Substitutions in an antibody Fv directed at phosphoribosyl-AMP cyclohydrolase

A tyrosine on a short helix, surrounded by an isoleucine and several acidic residues, marked the site studied on phosphoribosyl-AMP cyclohydrolase from Candidatus Altiarchaeales archaeon HGW-Altiarchaeales-1. Every structure and binding effect described here was a computational prediction, and none was measured.

Target sequence: MLKKRKIDNFDLYTVIAQDYKTNEILMVAYANDEAIIKTYETGKVYYFSTSRKQLWLKGETSGHFQYVKEIYIDCDGDVILYKIEQIGAACHTGNRSCFFRKIE

Starting Fv: VH: QVHLQQSGAELLRPGTSVKMSCKASGYTFFRLYIGWTKQRPGHGLEWIGDIDLDDGDTNYNEKFKGKATLTADKSSSTAYMQFSSLTSEDSAIYYCARVLRIGFKGAYPPYWGQGTSVTVSS VL: DIILTQDELSNPVTSGESVSISCRSSKSIVDSGGSTYLNWFLQRPGQSPQLLIYLVSVRFSGVSDRFSGSGSGTDFTLEISRVKAEDVGVYYCQQQYDYPVTFGGGTKLEIK

The two are predicted to dock like this:
């Protein structure tokens, strides 16, 4: 049911992070199996960075950790949804959400 | 951190049945899946089946269909396994384990109960 | 059914040595996304099995880096470096790729 897609020559899951209180969509990132398992084990969200080719603990440097409250998959198994408690800003630009640039 | 507490040892006569329990406690983000494994000396580890404590969905090893019945009580986070028509071949240690699933395939049981010893005396 | 075959170690191991434990699968256990669902467990005498390695090579939380897993396709290896007394027990490989879930026959590690 849960499907990986090829992203920069890696087979990865697509992950959406959503604020568990406000339902604000905070960011989209990718995860391999290890990232998902580490997230389950620690309760802190891990992603996989294709540019660094390694596991990424969200907030490790900034302190802006994401604590998992709920996990869902979409109807076709294409996307994982993490409902999270976001410490500080989700975006490295300093914005709470990475979706701050309005086009229309 | 999930903890699994299994019911105590059983000494039983052939032809009877037994129902053993596995109570899960501690925090979990995912649905609680409980797998059951038989261990006899000389026969290694044999998977019996698993159960989803949320909706009661089961998967059985064909070898144990008709012998084992898996049930669950969601409100108490407890899984049960009942064996019928006991024979000396059913004497074993039975483990429950929390099975972590990644989607629909690819699972591993990081947390195991302490085991329930069943002895069927002839 | 997917059959996992483990070889026996021929002799007890000297403390501080390295040892390799093999596991061979009768079928590929690699999914379409490239994940390989092979796990390793240690069962110490009188204890429940404990998870060491999942996904062929990923150490479970708290497991010593003396344990490493490798392999591909159908051939898998658990390496234990600097073997200690606490490593004594039976090592099982397990697949959870497809039903029924199956275990290898176990490999007993003894220290002389």
């Amino acid at each position: 049911m849960l499907k990986k897609r090829k992203i920069d020559n890696f087979d990865l899951y697509t992950v959406i992070a959503q604020d568990y209180k406000t339902n604000e969509i905070l960011m989209v990132a990718y995860a391999n199996d290890e990232a998902i398992i580490k997230t389950y084990e620690t309760g802190k969200v891990y992603y996989f960075s294709t540019s660094r080719k390694q596991l990424w603990l969200k907030g490790e440097t900034s302190g802006h950790f994401q604590y998992v409250k709920e996990i869902y998959i979409d109807c076709d198994g294409d996307v994982i949804l993490y409902k999270i408690e976001q410490i500080g800003a989700a975006c490295h630009t300093g914005n709470r959400s990475c979706f701050f640039r309005k086009i229309e | 951190q999930v903890h699994l507490q299994q019911s105590g040892a059983e000494l039983l006569r052939p032809g009877t049945s037994v129902k053993m329990s596995c109570k899960a406690s501690g925090y979990t983000f995912f649905r609680l899946y409980i797998g059951w494994t038989k261990q006899r000396p000389g026969h290694g580890l044999e998977w019996i089946g698993d159960i989803d404590l949320d909706d009661g969905d089961t998967n059985y090893n064909e070898k144990f269909k008709g012998k084992a019945t898996l049930t669950a009580d969601k409100s108490s986070s407890t899984a049960y396994m009942q064996f019928s028509s006991l024979t000396s071949e059913d004497s074993a240690i039975y483990y429950c384990a929390r099975v972590l699933r990644i989607g629909f395939k690819g699972a591993y049981p990081p947390y195991w109960g302490q085991g329930t010893s069943v002895t069927v005396s002839s | 059914d997917i059959i996992l075959t483990q070889d026996e170690l021929s002799n007890p191991v000297t403390s501080g040595e390295s040892v390799s434990i093999s596991c061979r699968s009768s079928k590929s256990i690699v999914d379409s996304g490239g994940s390989t669902y092979l796990n390793w467990f240690l069962q110490r005498p009188g204890q429940s099995p404990q998870l060491l390695i999942y996904l062929v090579s990923v150490r479970f939380s708290g497991v010593s880096d003396r344990f490493s897993g490798s392999g591909s396709g159908t051939d898998f290896t658990l390496e234990i470096s600097r073997v200690k007394a606490e490593d004594v027990g039976v090592y099982y490989c397990q697949q959870q790729y497809d039903y029924p879930v199956t275990f290898g026959g176990g490999t007993k590690l003894e220290i002389k």

Antibody residues carry the prefix H: or L: for the heavy or light chain and are numbered sequentially along each chain. Target residues carry no prefix. Each step modified the current lead, the best design up to that point.

Step 1 introduced H:R98V + H:L100V into CDR-H3, where H:L100 lay against Y40 and H:R98 had no lasting contact. Compared with the starting design, the variant's predicted binding was worse, and it was dropped. No reliable binding pose emerged. The shorter valine may have failed to reach Y40, although losing the arginine could also have altered the loop.

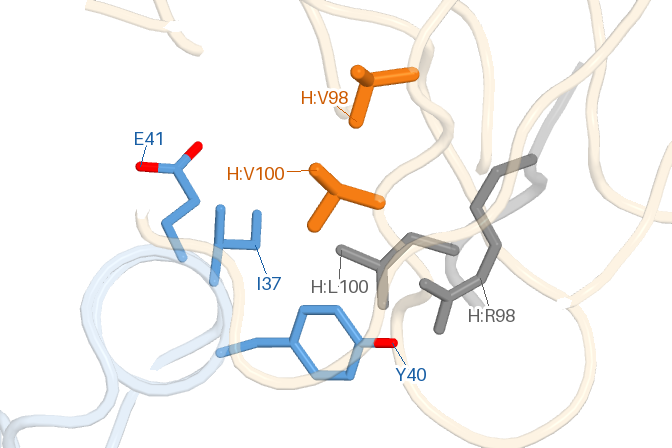
H:R98V + H:L100V near I37, Y40 and E41, with old side chains in gray, new ones in orange and target residues in blue. These views use one predicted model apiece and draw its polar contacts as dashes; the text counts only contacts that most of the models share.

Step 2 tested H:L100V + H:G103A + L:S35G. Besides the leucine's contact with Y40, H:G103 grazed target residue L2, and L:S35 in CDR-L1 hydrogen bonded to K4 and D33. The set was predicted to disfavor binding and was discarded. Its pose was also unresolved. H:L100V was common to both steps, casting suspicion on it without isolating it.

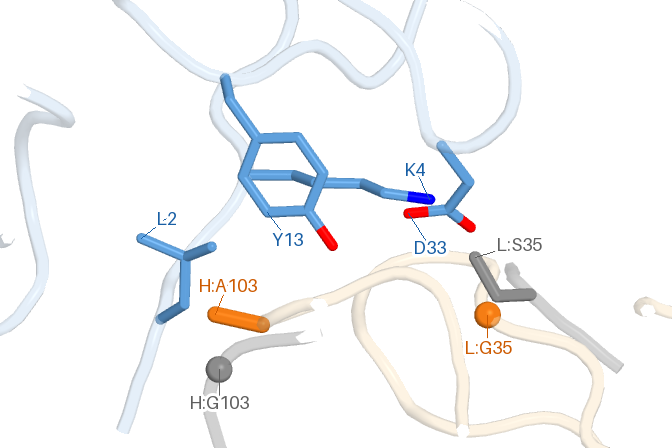
L:S35G and H:G103A overlaid on the earlier design's pose, near target residues L2, K4, Y13 and D33.

Step 3 combined H:Y108A + L:D31Y. The CDR-H3 tyrosine rested on I37, while the CDR-L1 aspartate had no stable contact. The pair was expected to tighten binding and became the current lead. H:A108 lost the I37 contact and L:Y31 only brushed K4, but L:Y37 gained a hydrogen bond to D33 and L:L55 reached E34. The light chain may have settled more favorably with one less negative charge near this acidic surface.

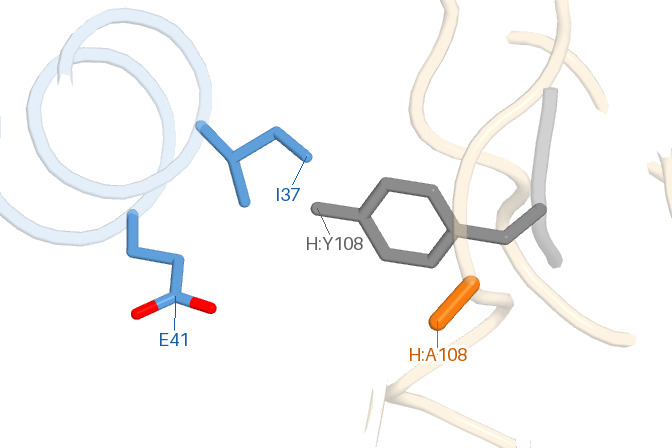
H:Y108A beside I37 and E41.

Step 4 made H:A108F + L:V58T. The alanine had no regular partner, and the CDR-L2 valine lay against E34. Predicted binding was judged worse than that of the current lead, which stayed. H:F108 restored packing on I37 and L:T58 remained against E34, so the contacts did not explain the decline.

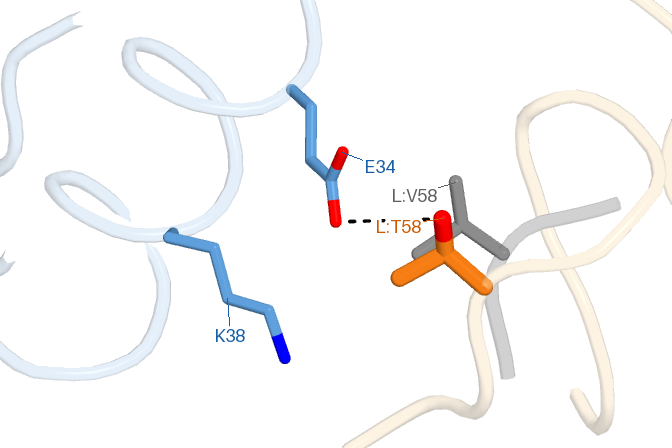
L:V58T beside E34 and K38.

Step 5 applied H:R101K + L:Y37I + L:L55N. H:R101 skimmed Y40, L:Y37 in CDR-L1 packed against and hydrogen bonded to D33, and L:L55 in CDR-L2 covered D33, E34 and I37. The combination strongly disfavored predicted binding and was rejected. It yielded no dependable pose. Isoleucine could not supply the tyrosine's hydroxyl, and asparagine offered I37 less nonpolar surface; either might have mattered.

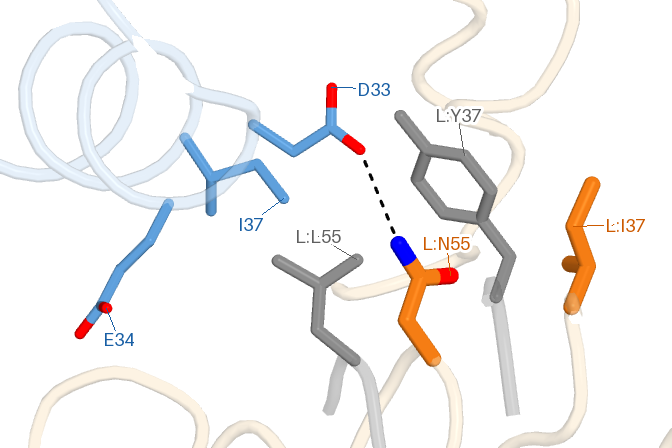
L:L55N and L:Y37I near D33, E34 and I37.

Step 6 altered CDR-L1 with L:G33R + L:G34H + L:S35Y. L:G33 lightly touched K4 and D11, L:G34 had no consistent contact, and L:S35 hydrogen bonded to D33. These substitutions were expected to make binding much weaker and were not kept. The antibody could not be placed with confidence. Three bulky side chains may have crowded the target or denied the loop backbone angles available to glycine.

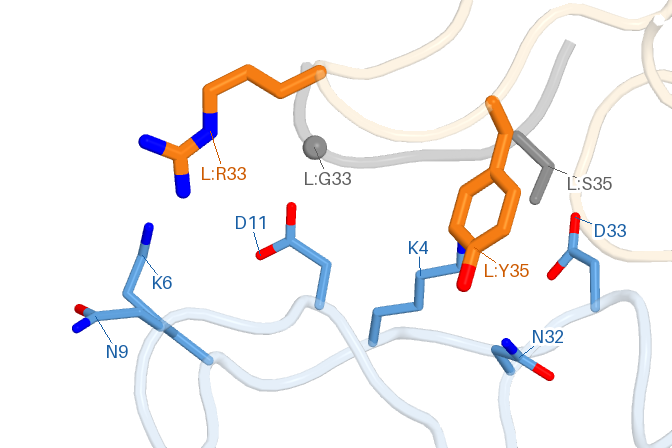
L:S35Y and L:G33R near K4, K6, N9, D11, N32 and D33.

Step 7 examined H:F29Y + L:Y37L + L:L55R. H:F29 in CDR-H1 leaned on K69, while the light-chain pair held D33, E34 and I37. Against the current lead, computed binding was far worse, and the variant was dropped. No convincing pose was found. Arginine might have been expected to suit the acidic residues, but any benefit was apparently outweighed, perhaps by losing the same tyrosine and leucine as in step 5.

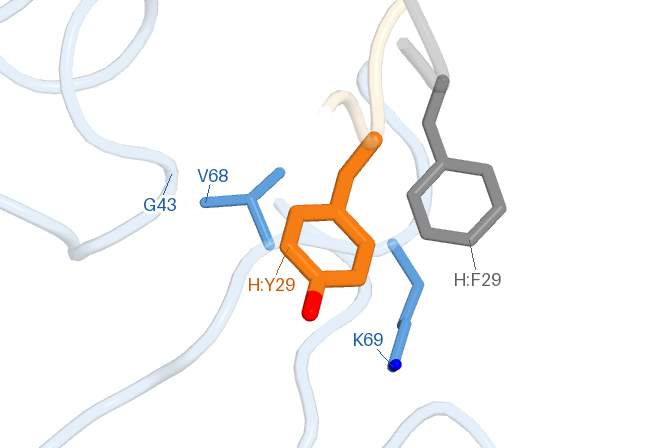
H:F29Y near G43, V68 and K69.

Step 8 introduced H:A108F + H:P110M + L:Q96M at two CDR-H3 positions and one in CDR-L3, none in sustained contact with the target. The set was predicted to favor binding and became the current lead. H:F108 packed against I37 and H:M110 against Y40 and E41, while L:M96 made no lasting contact. H:R98 gained packing and a hydrogen bond with Y40, and the backbone of L:S61 bonded to E41. Because H:A108F had also appeared in the unfavorable step 4, the flexible, nonpolar methionine beside Y40 was a plausible but unproven contributor.

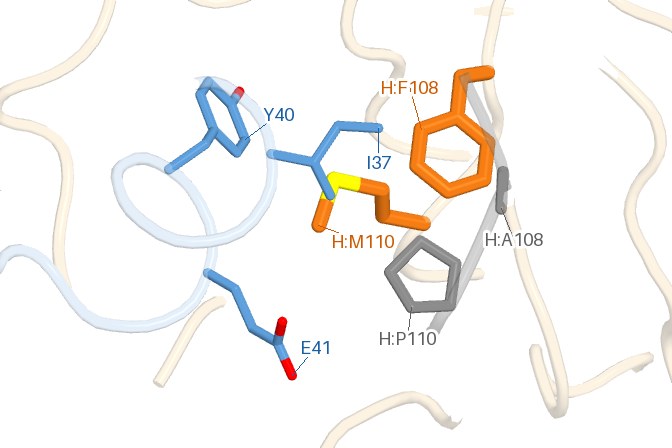
H:P110M and H:A108F beside I37, Y40 and E41.

Step 9 tested H:F29W + H:L100R + L:S61W. H:F29 contacted K69, H:L100 lay against I37 and Y40, and L:S61 in CDR-L2 bonded to E41 through backbone and side chain. The additions were expected to weaken binding greatly and were discarded. The pose was uncertain. Likely costs included a charge on a hydrophobic patch and a large ring replacing a small hydrogen-bond donor.

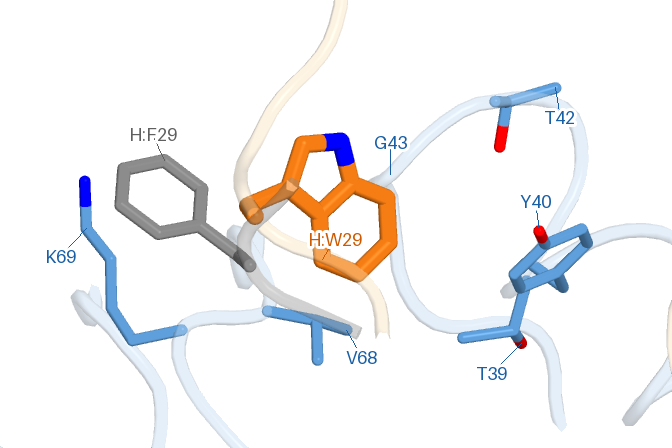
H:F29W near T39, Y40, T42, G43, V68 and K69.

Step 10 combined L:I29F + L:Y31H + L:V58T. Neither CDR-L1 residue now touched the target consistently, and the valine lay against E34. Predicted binding was judged better, and the variant became the current lead. L:T58 added a hydrogen bond to E34, and L:G33 formed a backbone-to-backbone bond with D11. L:F29 and L:H31 made no stable contacts but may have reshaped their loop. Threonine had formed no such bond in step 4, so its value probably depended on context.

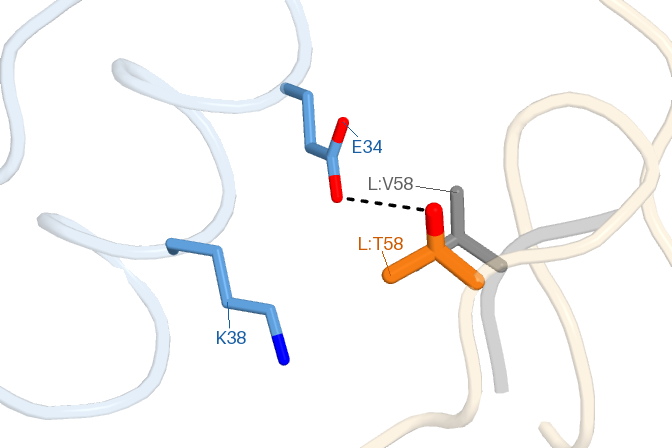
L:V58T beside E34 and K38.

Step 11 made H:F29Y + L:S32L + L:Y54F. H:F29 lay against G43, V68 and K69, L:S32 grazed K6 and D11, and the framework residue L:Y54 packed against I37 and hydrogen bonded to E41. The set was predicted to disfavor binding and was not kept. H:Y29 exchanged K69 for Y40 and I71, and L:L32 remained peripheral. L:F54 contacted I37 and K38 but lacked the hydroxyl for E41, a plausible cost.

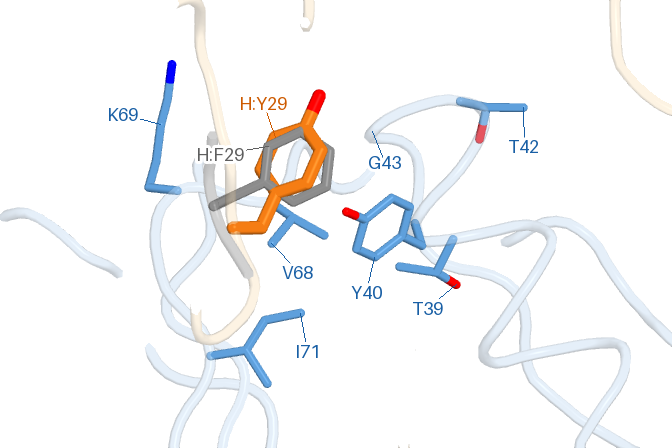
H:F29Y near T39, Y40, T42, G43, V68, K69 and I71.

Step 12 applied L:L55D + L:T58D in CDR-L2, where the leucine covered D33, E34 and I37 and the threonine bonded to E34. The pair was expected to make binding much weaker and was rejected. No reliable pose remained. The new carboxylates were probably repelled by D33 and E34, and aspartate was poorly suited to covering I37.

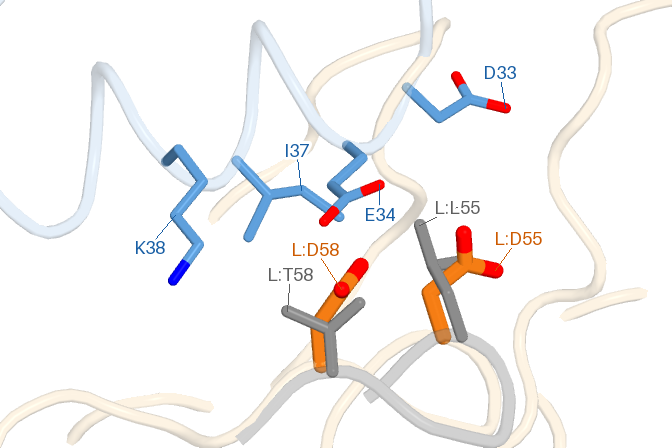
L:L55D + L:T58D overlaid on the earlier design's pose, near D33, E34, I37 and K38.

Step 13 examined L:Y37S + L:F60H. The tyrosine hydrogen bonded to K4 and D33, and the CDR-L2 phenylalanine rested on E41. Relative to the current lead, modelled binding was far worse, and the variant was dropped. Its placement was unresolved. Serine retained a hydroxyl but probably lacked the reach, while histidine offered E41 a smaller, more polar ring.

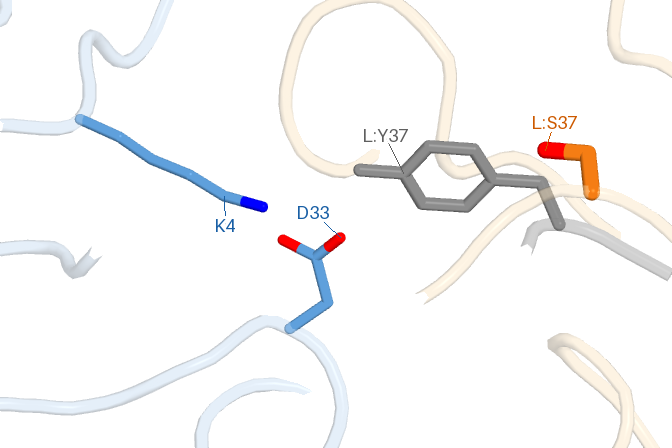
L:Y37S near K4 and D33.

Step 14 tested L:Y37H + L:F60Y, replacing the same partners of K4, D33 and E41. The pair was predicted to disfavor binding and was discarded. L:H37 kept the bond to D33 but not to K4, L:Y60 still lay against E41, and the L:G33 bond to D11 disappeared. New packing by H:F30 on V68 and H:F104 on D33 and I37 did not compensate. Retaining rings at both positions may have made the decline milder than in step 13.

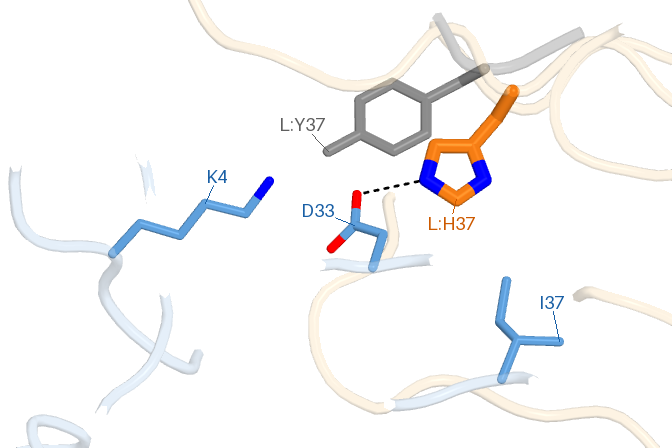
L:Y37H near K4, D33 and I37.

Step 15 combined H:F108L + L:S35G. The phenylalanine packed against I37, and the serine hydrogen bonded to D33. The pair was expected to leave binding about the same, so the current lead stayed. H:L108 still contacted I37, whereas L:G35 lost D33 and L:G33 lost its bond to D11. New contacts from H:F104 to D33 and I37 may have offset those losses.

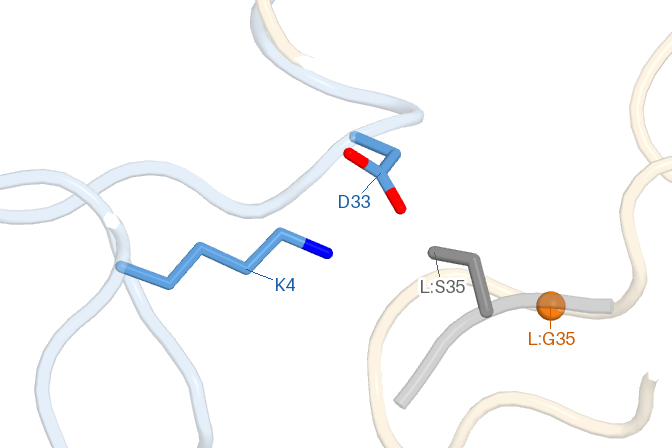
L:S35G near K4 and D33.

Step 16 introduced H:Y27L + H:Y111I + L:Y54W. H:Y27 in CDR-H1 brushed V68 and K69, H:Y111 in CDR-H3 brushed Y40 and E41, and L:Y54 engaged I37 and E41. Predicted binding was judged far worse, and the variant was rejected. No dependable pose was obtained. Tryptophan may have been too bulky to preserve the E41 bond, although the heavy-chain substitutions could also have disturbed their loops.

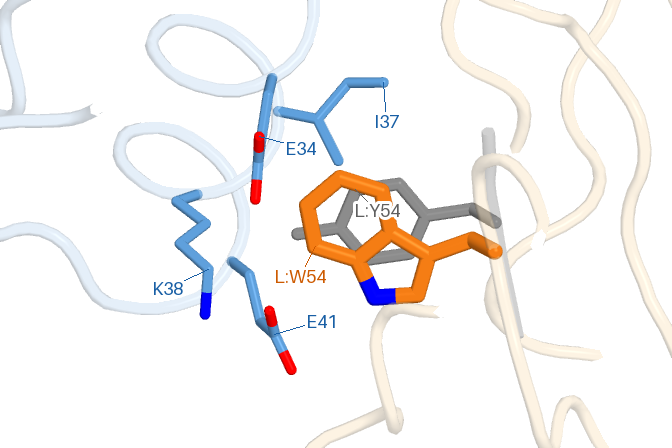
L:Y54W near E34, I37, K38 and E41.

Step 17 made H:M110N + L:R59D. The methionine lay against Y40 and E41, and the CDR-L2 arginine lightly touched K38 and E41. The pair strongly disfavored predicted binding and was not kept. H:N110 only grazed E41, L:D59 had no stable contact, and the bonds from L:G33 to D11, L:Y37 to K4 and L:Y54 to E41 vanished. Lost cover on Y40 and added negative charge near E41 may both have loosened the interface.

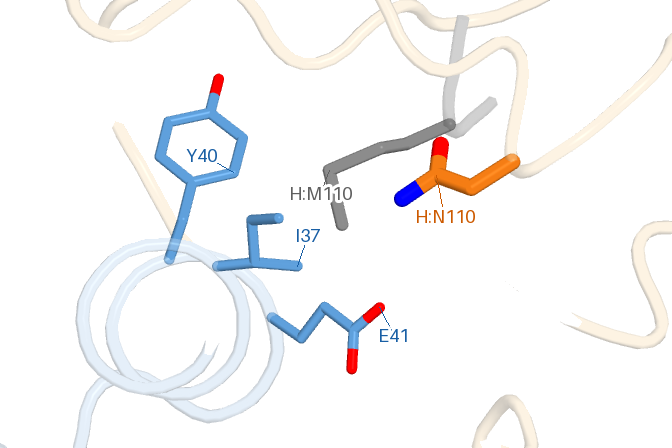
H:M110N near I37, Y40 and E41.

Step 18 tested H:F30M + L:Y54F. H:F30 in CDR-H1 contacted T39, Y40 and I71, while L:Y54 packed against I37 and bonded to E41. The pair was expected to weaken binding and was discarded. H:M30 lost T39, and L:F54 contacted I37 and K38 without the E41 bond, although H:F104 gained I37. The parallel with step 11 suggested a role for the hydroxyl, but L:Y54F was never tested alone.

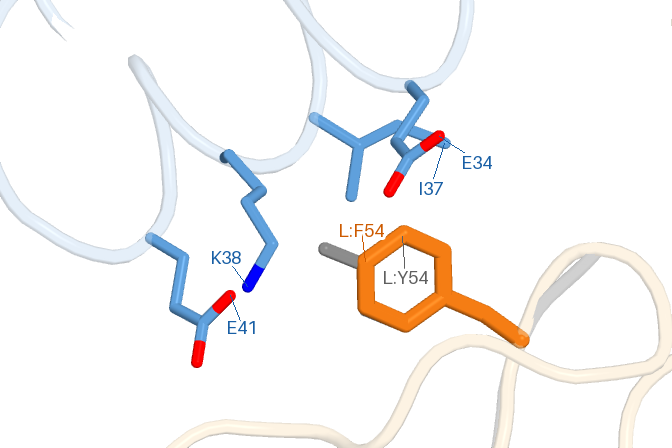
L:Y54F near E34, I37, K38 and E41.

The best design overall was that of step 10, which differed from the start by H:Y108F + H:P110M + L:I29F + L:D31H + L:V58T + L:Q96M. Its predicted binding was far better than the starting design's, and its interface was modelled with moderate confidence.

Final Fv: VH: QVHLQQSGAELLRPGTSVKMSCKASGYTFFRLYIGWTKQRPGHGLEWIGDIDLDDGDTNYNEKFKGKATLTADKSSSTAYMQFSSLTSEDSAIYYCARVLRIGFKGAFPMYWGQGTSVTVSS VL: DIILTQDELSNPVTSGESVSISCRSSKSFVHSGGSTYLNWFLQRPGQSPQLLIYLVSTRFSGVSDRFSGSGSGTDFTLEISRVKAEDVGVYYCQQMYDYPVTFGGGTKLEIK

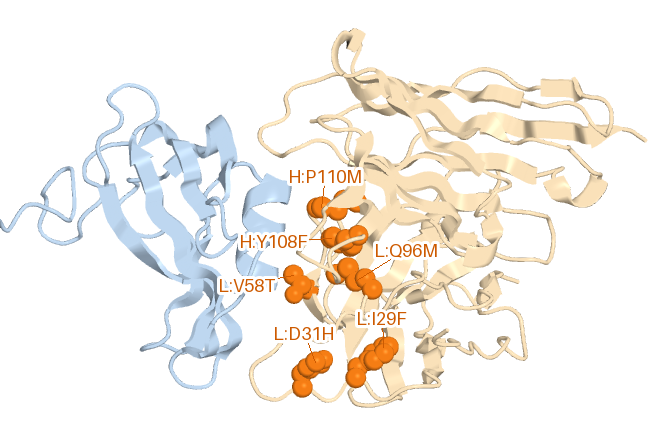
The final complex, with the target in pale blue, the antibody in pale orange and side chains differing from the start as orange spheres.

Although no substitution was tested singly, the predictions favored nonpolar cover over I37 and Y40, supplied by H:L100, H:M110, L:L55 and phenylalanine or possibly leucine at H:108. H:R98 added a hydrogen bond to Y40, and H:F29 and H:F30 extended the packing toward V68, K69 and I71. The acidic residues were best met by neutral hydrogen-bond donors of suitable reach: L:Y37 for D33 and nearby K4, L:T58 for E34, and L:Y54 and L:S61 for E41, with L:F60 packed alongside. Small residues suited the CDR-L1 tip, where the L:G33 backbone met D11 and L:S35 appeared replaceable by glycine. The predictions argued against aspartates in CDR-L2, bulk at that tip, shorter or charged residues at H:100, polar residues at L:55 or H:110, and replacement of L:Y37 or L:Y54.